# Antibody variants against a DUF5615 domain-containing protein

The binder covers a patch of helix, strand and loop on a bacterial DUF5615 domain-containing protein. This surface mixes tryptophans and aliphatic side chains with arginines and other polar groups. All structures and binding effects described here are computed predictions, not measurements.

Target sequence: MVKLKLHLDADTSSKSLHSALVSQGHDVTRTPNDWVPLDASDETQLLRATAHGRCIFTFNIRDFIVLAQQYPQHGGIILAAQNSWSLSDLITALDSLLSQAEAADWVGQVDWLNRWRK

Starting antibody Fv: VH: QVQLQQSGPRLVRPSQTLSLTCAISGDSNKRLPSSWSWIRQSPSRGLEWLGRTQTGIKPSNDYAVSVKSRITVNPDTSRNQFTLQLNSVTPEDTALYYCARDPLLSPSGGGSFEYWGQGTLVTVSS VL: QSALTQPASVSGSPGQSITISCTGTSSLIGEDFLDSWYQQHPDKAPKVLLYEFNFDISGVSSRFSGSKSGNTASLTISGLQAEDQADYHCSSSDSGGLAVFGGGTKLTVL

A model of the two together, with the target as the first chain:
């Protein structure tokens, strides 16, 4: 059983969000890092997160839905509408999701963060 | 492209359970968030959404208030289909029944039915 | 009585533009709620014309367009043709995610 690992794409790559999730014991990376630059395309971010066994969290809904169709074996995509979420609510929902999630279950899956909202 | 094929009886007696099945084919994009709904149509009430099942990582069901006490929608992912059960039917349940797919392209879901089954006219009478 | 109100009928002549309204409460026709439109010819299942994210819908003419203002969503059909004669339905969802349909509008092409 392998817990889900998360990657925050360029649009979700908040230092505060990353620090909070790591302090809660989750394995989280963010753009940019040593394997994905800040100016990487959405495609590059998805494929490299996938190559590192990571599900990606993004606010870029339309582009990642299209990419999910192109790359059905991706590592998982979590969607949220940016203007609907406070930092506190993001932390709470992602903590709930990551506490329940297995990496194998998320392969090729797309879902909305709202389904983990209280 | 998605195709929905309905099956089930066309005549049901009052007080019995109406059961319909919707078989799903051509859904190459099963990994996008989706829900599967039952909708009925009658001359007096028009189109009437009954309920849905959302599959995927966090499955759930939602039902219209008017039928919530009598309805069940069940997924059968092994057979790529889903079913409607409507208990304790009366002649008021006579209608043309459709299954439909909702791609859930918003965070709150619901209301955008991109593919429909062919329809099944169900008559409830003795 | 539907929570989404449509006119019972509208009519127009070939080549004209017509608009069908769908009015609800702010919780049904808000910025965050999907609304969609369906065309239904006699003895056929409804066919989706529009929904909010504008994914490619095969076989739908560019003559169909949608808009929202306040609590009203509108379907506009430009360049009206005889084949557009059908019933038209709007739908949305409430704050709990339960779907609702309008009462339907019969379009007659004269």
């Amino acid at each position: 059983m392998v817990k889900l690992k998360l990657h925050l794409d360029a649009d979700t790559s908040s230092k505060s969000l990353h620090s909070a999730l790591v302090s809660q014991g989750h394995d989280v990376t963010r753009t940019p890092n040593d394997w994905v630059p800040l100016d990487a395309s959405d495609e590059t971010q998805l494929l490299r997160a996938t190559a590192h066994g990571r599900c990606i969290f993004t606010f870029n809904i339309r582009d990642f839905i299209v990419l999910a169709q192109q790359y059905p074996q991706h590592g998982g995509i979590i969607l949220a509408a940016q203007n609907s979420w406070s930092l506190s609510d993001l932390i709470t929902a992602l903590d709930s999701l990551l506490s329940q999630a297995e990496a194998a279950d998320w392969v090729g899956q797309v879902d909305w963060l709202n389904r983990w909202r209280k | 492209q998605v195709q929905l094929q309905q099956s089930g009886p066309r005549l049901v007696r009052p007080s019995q359970t109406l059961s319909l099945t919707c078989a799903i084919s051509g859904d190459s994009n099963k990994r996008l968030p989706s829900s599967w709904s039952w909708i009925r149509q009658s001359p007096s009430r028009g189109l009437e959404w009954l309920g849905r099942t959302q599959t995927g990582i966090k499955p759930s069901n939602d039902y219209a208030v008017s039928v919530k006490s009598r309805i069940t929608v069940n997924p059968d992912t092994s057979r790529n289909q889903f079913t409607l059960q409507l208990n304790s039917v009366t002649p008021e349940d006579t209608a043309l029944y459709y299954c439909a797919r909702d791609p859930l392209l918003s965070p709150s879901g619901g209301g955008s039915f991109e593919y429909w089954g062919q329809g099944t006219l169900v008559t409830v009478s003795s | 009585q539907s929570a989404l109100t449509q006119p019972a009928s509208v009519s127009g002549s070939p080549g004209q533009s017509i608009t069908i309204s769908c009015t609800g409460t702010s919780s049904l026709i808000g910025e965050d709620f999907l609304d969609s439109w369906y065309q239904q010819h006699p003895d056929k299942a409804p066919k989706v014309l529009l929904y909010e994210f504008n994914f490619d819908i095969s076989g739908v003419s560019s003559r169909f367009s949608g808009s929202k203002s306040g609590n009203t969503a509108s379907l506009t059909i430009s360049g009206l043709q005889a084949e557009d004669q059908a019933d038209y339905h709007c739908s949305s969802s409430d704050s709990g995610g339960l779907a609702v349909f309008g009462g339907g509008t019969k379009l007659t092409v004269l």

Binder residues carry HC for the heavy chain or LC for the light chain, and unmarked residues belong to the target. Numbering runs sequentially along each chain. Each step is compared with the current lead, the best design so far.

At the start, CDR-H1 lies against Val110 and Trp112, while CDR-H2 meets Trp106, Gln109, Arg115 and Trp116. CDR-H3 reaches Ile65, Ala81 and Trp112, and CDR-L2 also rests on Ile65.

## 1. HC P59D

Does HC P59D enhance binding? No, predicted binding is essentially unaltered. Proline and aspartate both only graze Arg115 from CDR-H2, so the added negative charge finds no salt bridge. HC Leu32 loses its packing on Val110, and the starting design remains the current lead.

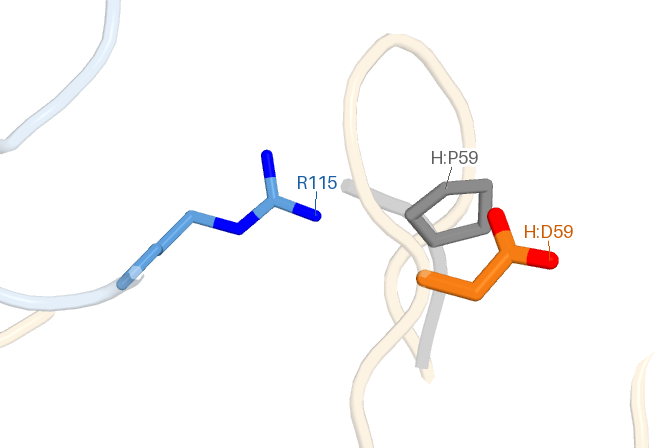
HC P59D is shown near Arg115, with the old side chain gray, the new one orange and the target blue. The close-ups each come from a single predicted structure, whose polar contacts are dashed; the text follows the consensus of the predictions, so the two can differ.

## 2. LC F53N

Does LC F53N gain or lose affinity? Neither, in the prediction, and it is set aside. The CDR-L2 phenylalanine brushes Arg62, whereas asparagine hydrogen-bonds to it through the binder's backbone. HC Ser60 also gains a bond to Arg115, but HC Leu32 slips off Val110, which may offset these gains.

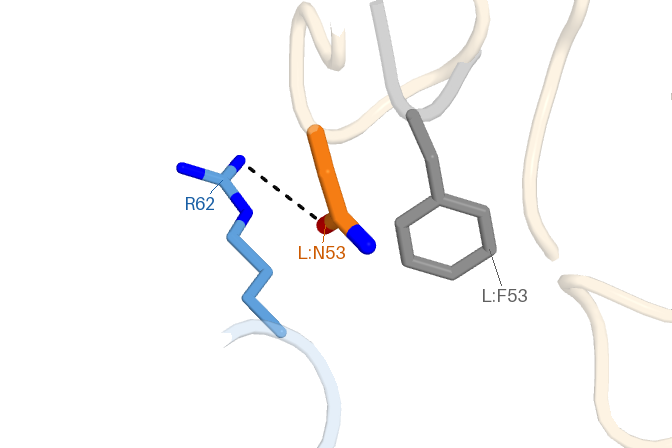
LC F53N is shown with the target's Arg62.

## 3. HC S60D

Would HC S60D impair recognition? No, predicted recognition stays steady, and the current lead stands. Serine skims Arg115 from CDR-H2, while aspartate makes no lasting target contact. Again, a nearby acid fails to pair with this arginine.

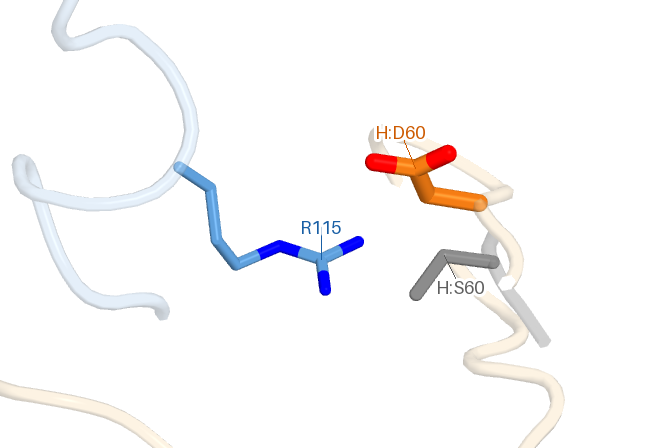
HC S60D is shown with the target's Arg115.

## 4. HC S106G

Does HC S106G strengthen binding? No, modelled binding is about the same, so serine stays. Either residue touches Trp112 only lightly from CDR-H3. The backbone hydrogen bond to Trp112 passes from HC Leu104 to HC Leu105, and HC Leu104 settles on Ile65, suggesting a roughly even exchange.

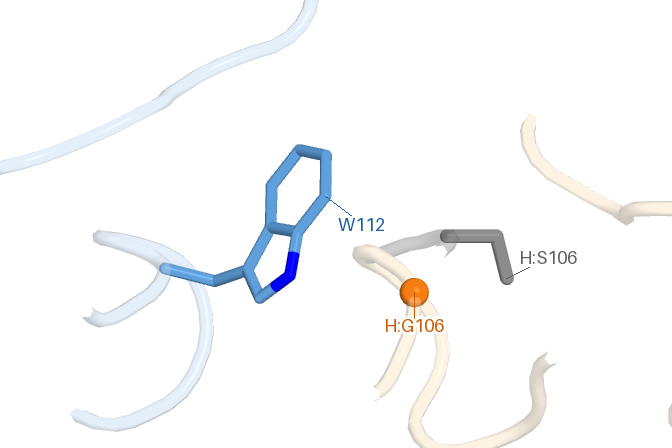
HC S106G is shown with the target's Trp112.

## 5. LC N54W

Is affinity gained or lost with LC N54W? Neither is predicted, and the mutation is dropped. Tryptophan offers a large ring that could stack against an arginine, yet it merely grazes Arg62 from CDR-L2, as asparagine does.

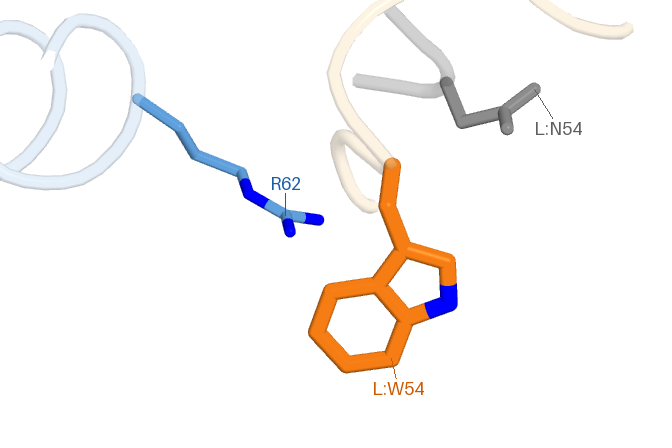
LC N54W is shown with the target's Arg62.

## 6. HC S34I and HC S108Y

Would HC S34I with HC S108Y impair recognition? No, predicted recognition improves, and this variant becomes the current lead.

HC position 34, in CDR-H1, has no stable target contact as serine or isoleucine. In CDR-H3, HC Ser108 also makes none, but tyrosine hydrogen-bonds to Ser84. Elsewhere, HC Ser60 gains a bond to Arg115 as HC Lys58 loses one to that residue's backbone. Tyrosine's longer reach is a plausible reason for the gain, although isoleucine could help shape its own loop, and neither mutation is tested alone.

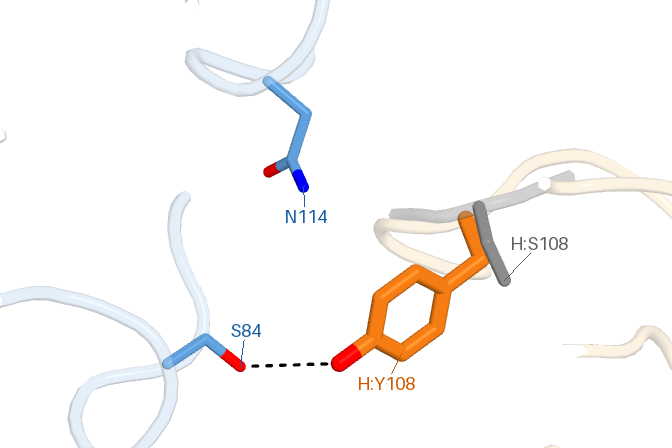
HC S108Y is shown with the target's Ser84 and Asn114.

## 7. HC S106V and LC F53A

Do HC S106V and LC F53A enhance binding? No, they reduce predicted binding, and neither is kept.

In the current lead, HC Ser106 makes a backbone hydrogen bond to Trp112, and LC Phe53 lies against Ile61, Arg62 and Ile65. Valine only brushes Trp112, and alanine scarcely reaches Arg62. LC Phe55 also leaves Gln69, though HC Tyr108 gains packing and a hydrogen bond with Asn114. Removing the ring, or crowding CDR-H3 with a branched side chain, could explain the loss, but the pair does not separate these effects.

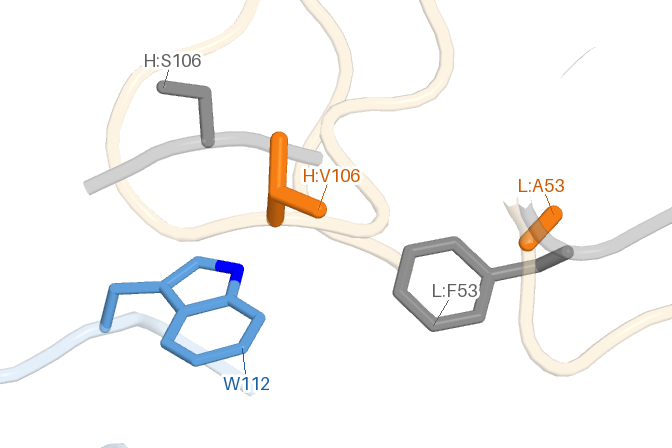
LC F53A and HC S106V are shown with Trp112, the old binder overlaid on the new pose.

## 8. HC R31G

Does HC R31G gain or lose affinity? It gains predicted affinity and is carried forward. The CDR-H1 arginine rests on Pro72, whereas glycine lightly touches Ala68, Gly108 and Val110. The salt bridge from LC Glu52 to Arg62 disappears too. These contacts do not explain the improvement, although a small, flexible residue may fit more easily beside the target's strand.

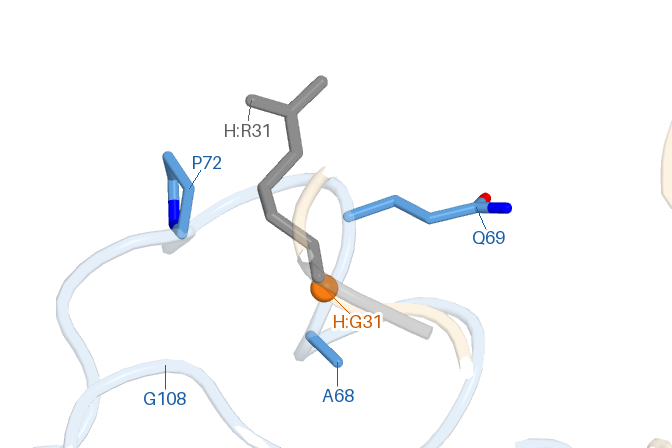
HC R31G is shown with the target's Ala68, Gln69, Pro72 and Gly108.

## 9. HC S106T and LC F53I

Is it true that HC S106T with LC F53I impairs recognition? No, computed recognition holds steady, and the current lead is unchanged. Threonine preserves serine's backbone bond to Trp112, so branching alone does not prevent it. Isoleucine replaces phenylalanine's packing on Ile61 and Arg62 with glancing contacts to Arg62 and Ile65, suggesting that the ring is dispensable here.

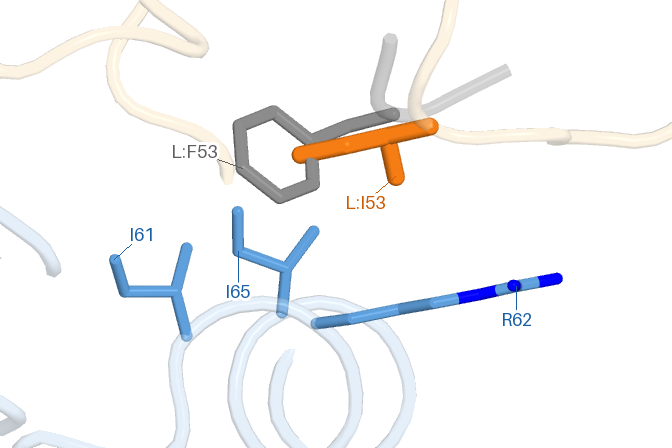
LC F53I is shown with the target's Ile61, Arg62 and Ile65.

## 10. LC N54Q

Does LC N54Q improve binding? No, predicted binding is much the same, and asparagine stays. Glutamine extends the amide by one carbon but still only skims Arg62. Together with the tryptophan variant, this suggests a tolerant position at the rim.

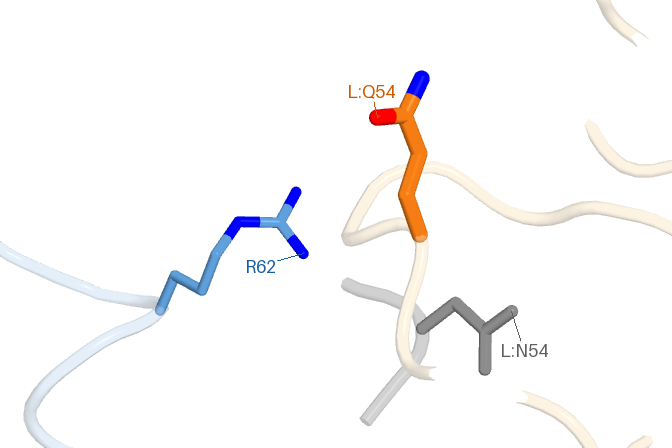
LC N54Q is shown with Arg62, the old binder overlaid on the new pose.

## 11. LC E52G and LC F53L

Do LC E52G and LC F53L raise or lower affinity? Neither, as modelled, and the pair is set aside. Glycine gives up glutamate's faint contact with Arg62. Leucine keeps phenylalanine's packing on Ile61 and trades that on Arg62 for a backbone hydrogen bond, while LC Asp32 gains a bond to Ser84. A smaller hydrophobic side chain appears adequate in this combination.

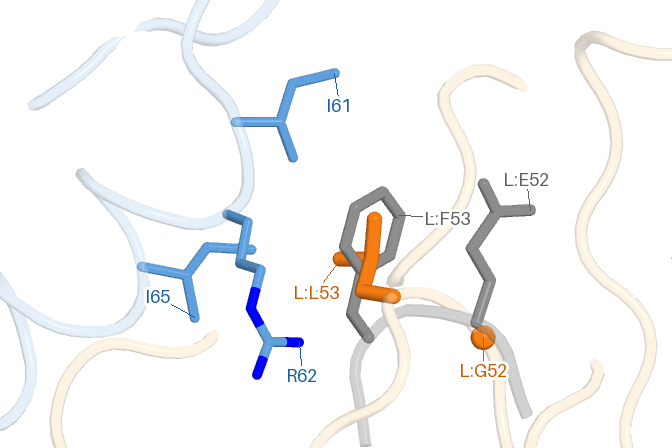
LC F53L and LC E52G are shown with the target's Ile61, Arg62 and Ile65.

## 12. HC P107H

Would HC P107H weaken recognition? No, it is expected to stay level, and proline is retained. Histidine keeps the CDR-H3 proline's contact with Trp112 and adds one with Ala81, while HC Gly31 bonds to Val110, backbone to backbone. The contacts leave unclear why these additions bring no benefit.

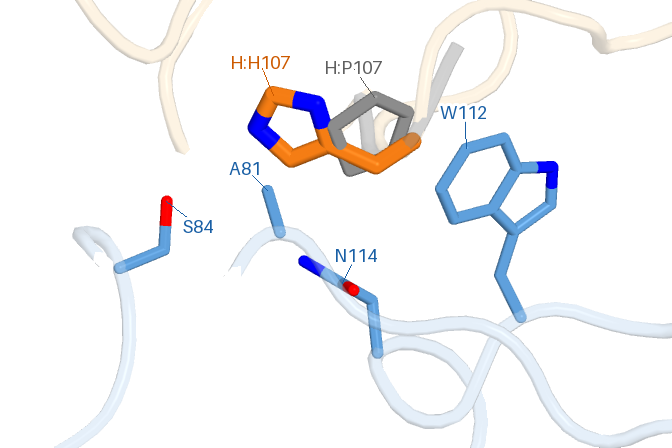
HC P107H is shown with the target's Ala81, Ser84, Trp112 and Asn114.

## 13. HC L105G

Does HC L105G enhance binding? Yes, it greatly enhances predicted binding and joins the current lead.

The CDR-H3 leucine only grazes Ile65 and Trp112, and glycine just brushes Trp112. The gains appear in CDR-H1: HC Gly31 forms a backbone-to-backbone hydrogen bond with Val110, HC Leu32 presses on Val110, and HC Pro33 meets Asp111. HC Ser106 loses its backbone bond to Trp112. Removing a bulky, little-used side chain may free CDR-H3 and let CDR-H1 sit more snugly on the strand. The Val110 bond alone is an unlikely explanation, since it also appears in step 12.

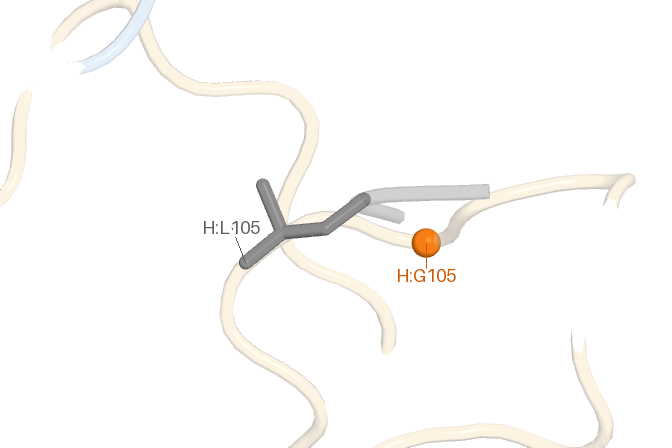
HC L105G is shown with the old binder overlaid on the new pose and no target residue near enough to draw.

## 14. HC I57S

Does HC I57S gain or lose affinity? Neither, by prediction, so isoleucine stays. This CDR-H2 residue nestles against Trp106, Gln109 and Trp116 and bonds through its backbone to Asp111. Serine keeps that bond and the Trp106 contact, while LC Phe33 gains packing on Ile61 and Ala81. Isoleucine's full bulk therefore seems unnecessary.

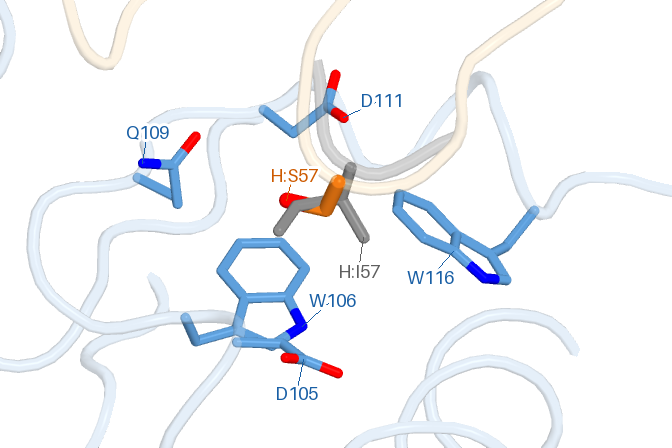
HC I57S is shown with the target's Asp105, Trp106, Gln109, Asp111 and Trp116.

## 15. HC I57K

Would HC I57K impair recognition? Yes, predicted recognition is severely impaired, and the mutation is rejected. Lysine loses isoleucine's packing and its backbone bond to Asp111, and only skims Ala104 and Gln109. The pose shifts, parting HC Pro33 from Trp112 and HC Tyr108 from Ala80. Because serine is tolerated, reduced hydrophobicity alone cannot account for this. More likely, a long, charged side chain fits poorly beside Trp106 and Trp116.

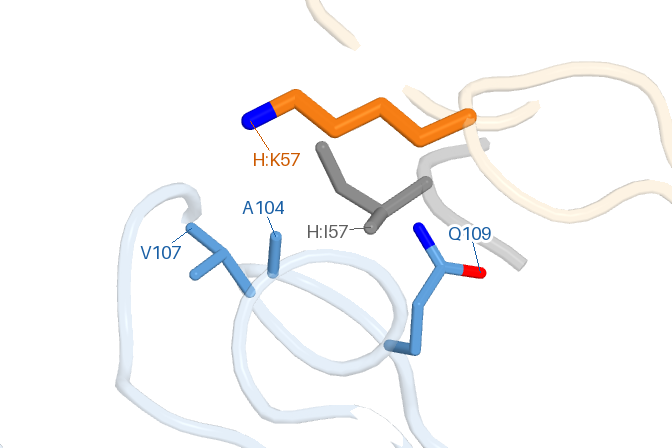
HC I57K is shown with Ala104, Val107 and Gln109, the old binder overlaid on the new pose.

## 16. LC F55N

Does LC F55N enhance binding? No, computed binding is about unchanged, and the current lead stands. This CDR-L2 phenylalanine now has no persistent target contact, and asparagine only brushes Arg62 and Val66. HC Tyr108 loses packing on Ala80 and Asn114 without evident cost.

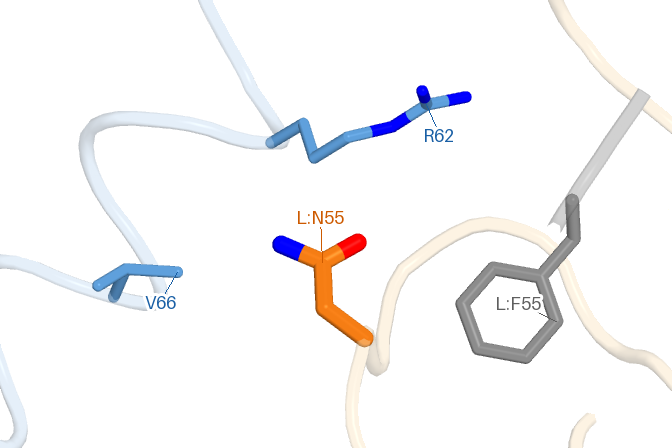
LC F55N is shown with Arg62 and Val66, the old binder overlaid on the new pose.

## What the target wants from a binder

The best design overall comes from step 13 and carries HC R31G, HC S34I, HC L105G and HC S108Y. It is predicted to bind far better than the start, with a confidently modelled interface.

Final sequence: VH: QVQLQQSGPRLVRPSQTLSLTCAISGDSNKGLPISWSWIRQSPSRGLEWLGRTQTGIKPSNDYAVSVKSRITVNPDTSRNQFTLQLNSVTPEDTALYYCARDPLGSPYGGGSFEYWGQGTLVTVSS VL: QSALTQPASVSGSPGQSITISCTGTSSLIGEDFLDSWYQQHPDKAPKVLLYEFNFDISGVSSRFSGSKSGNTASLTISGLQAEDQADYHCSSSDSGGLAVFGGGTKLTVL

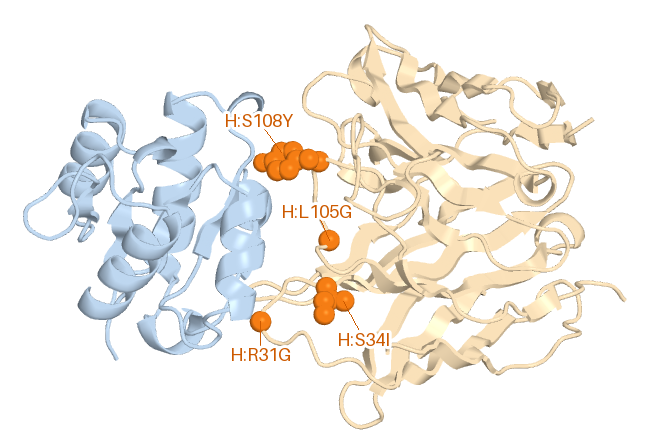
The final complex shows the target in pale blue, the binder in pale orange and side chains that differ from the start as orange spheres.

The predictions favor an interface carried by the heavy chain around the strand from Val110 to Trp112. HC Gly31 bonds to its backbone, while HC Leu32 and HC Pro33 supply nonpolar packing. CDR-H3 gathers around Trp112, with HC Leu104 covering Ile65. HC Tyr108 lies against Ala80, Ala81, Trp112 and Asn114 and hydrogen-bonds to Trp85, Asn114 and the Ala81 backbone. In CDR-H2, HC Gln54, HC Thr55, HC Lys58 and HC Ser60 engage Arg115.

The favored side chains are glycine at HC 31 and HC 105, a hydrogen-bonding aromatic at HC 108 (tested only alongside HC Ile34), and an uncharged isoleucine or serine at HC 57. The predictions argue against lysine at HC 57 and against pairing HC Val106 with LC Ala53. They show no reward for the acids tried near Arg115 or the CDR-L2 substitutions around Arg62.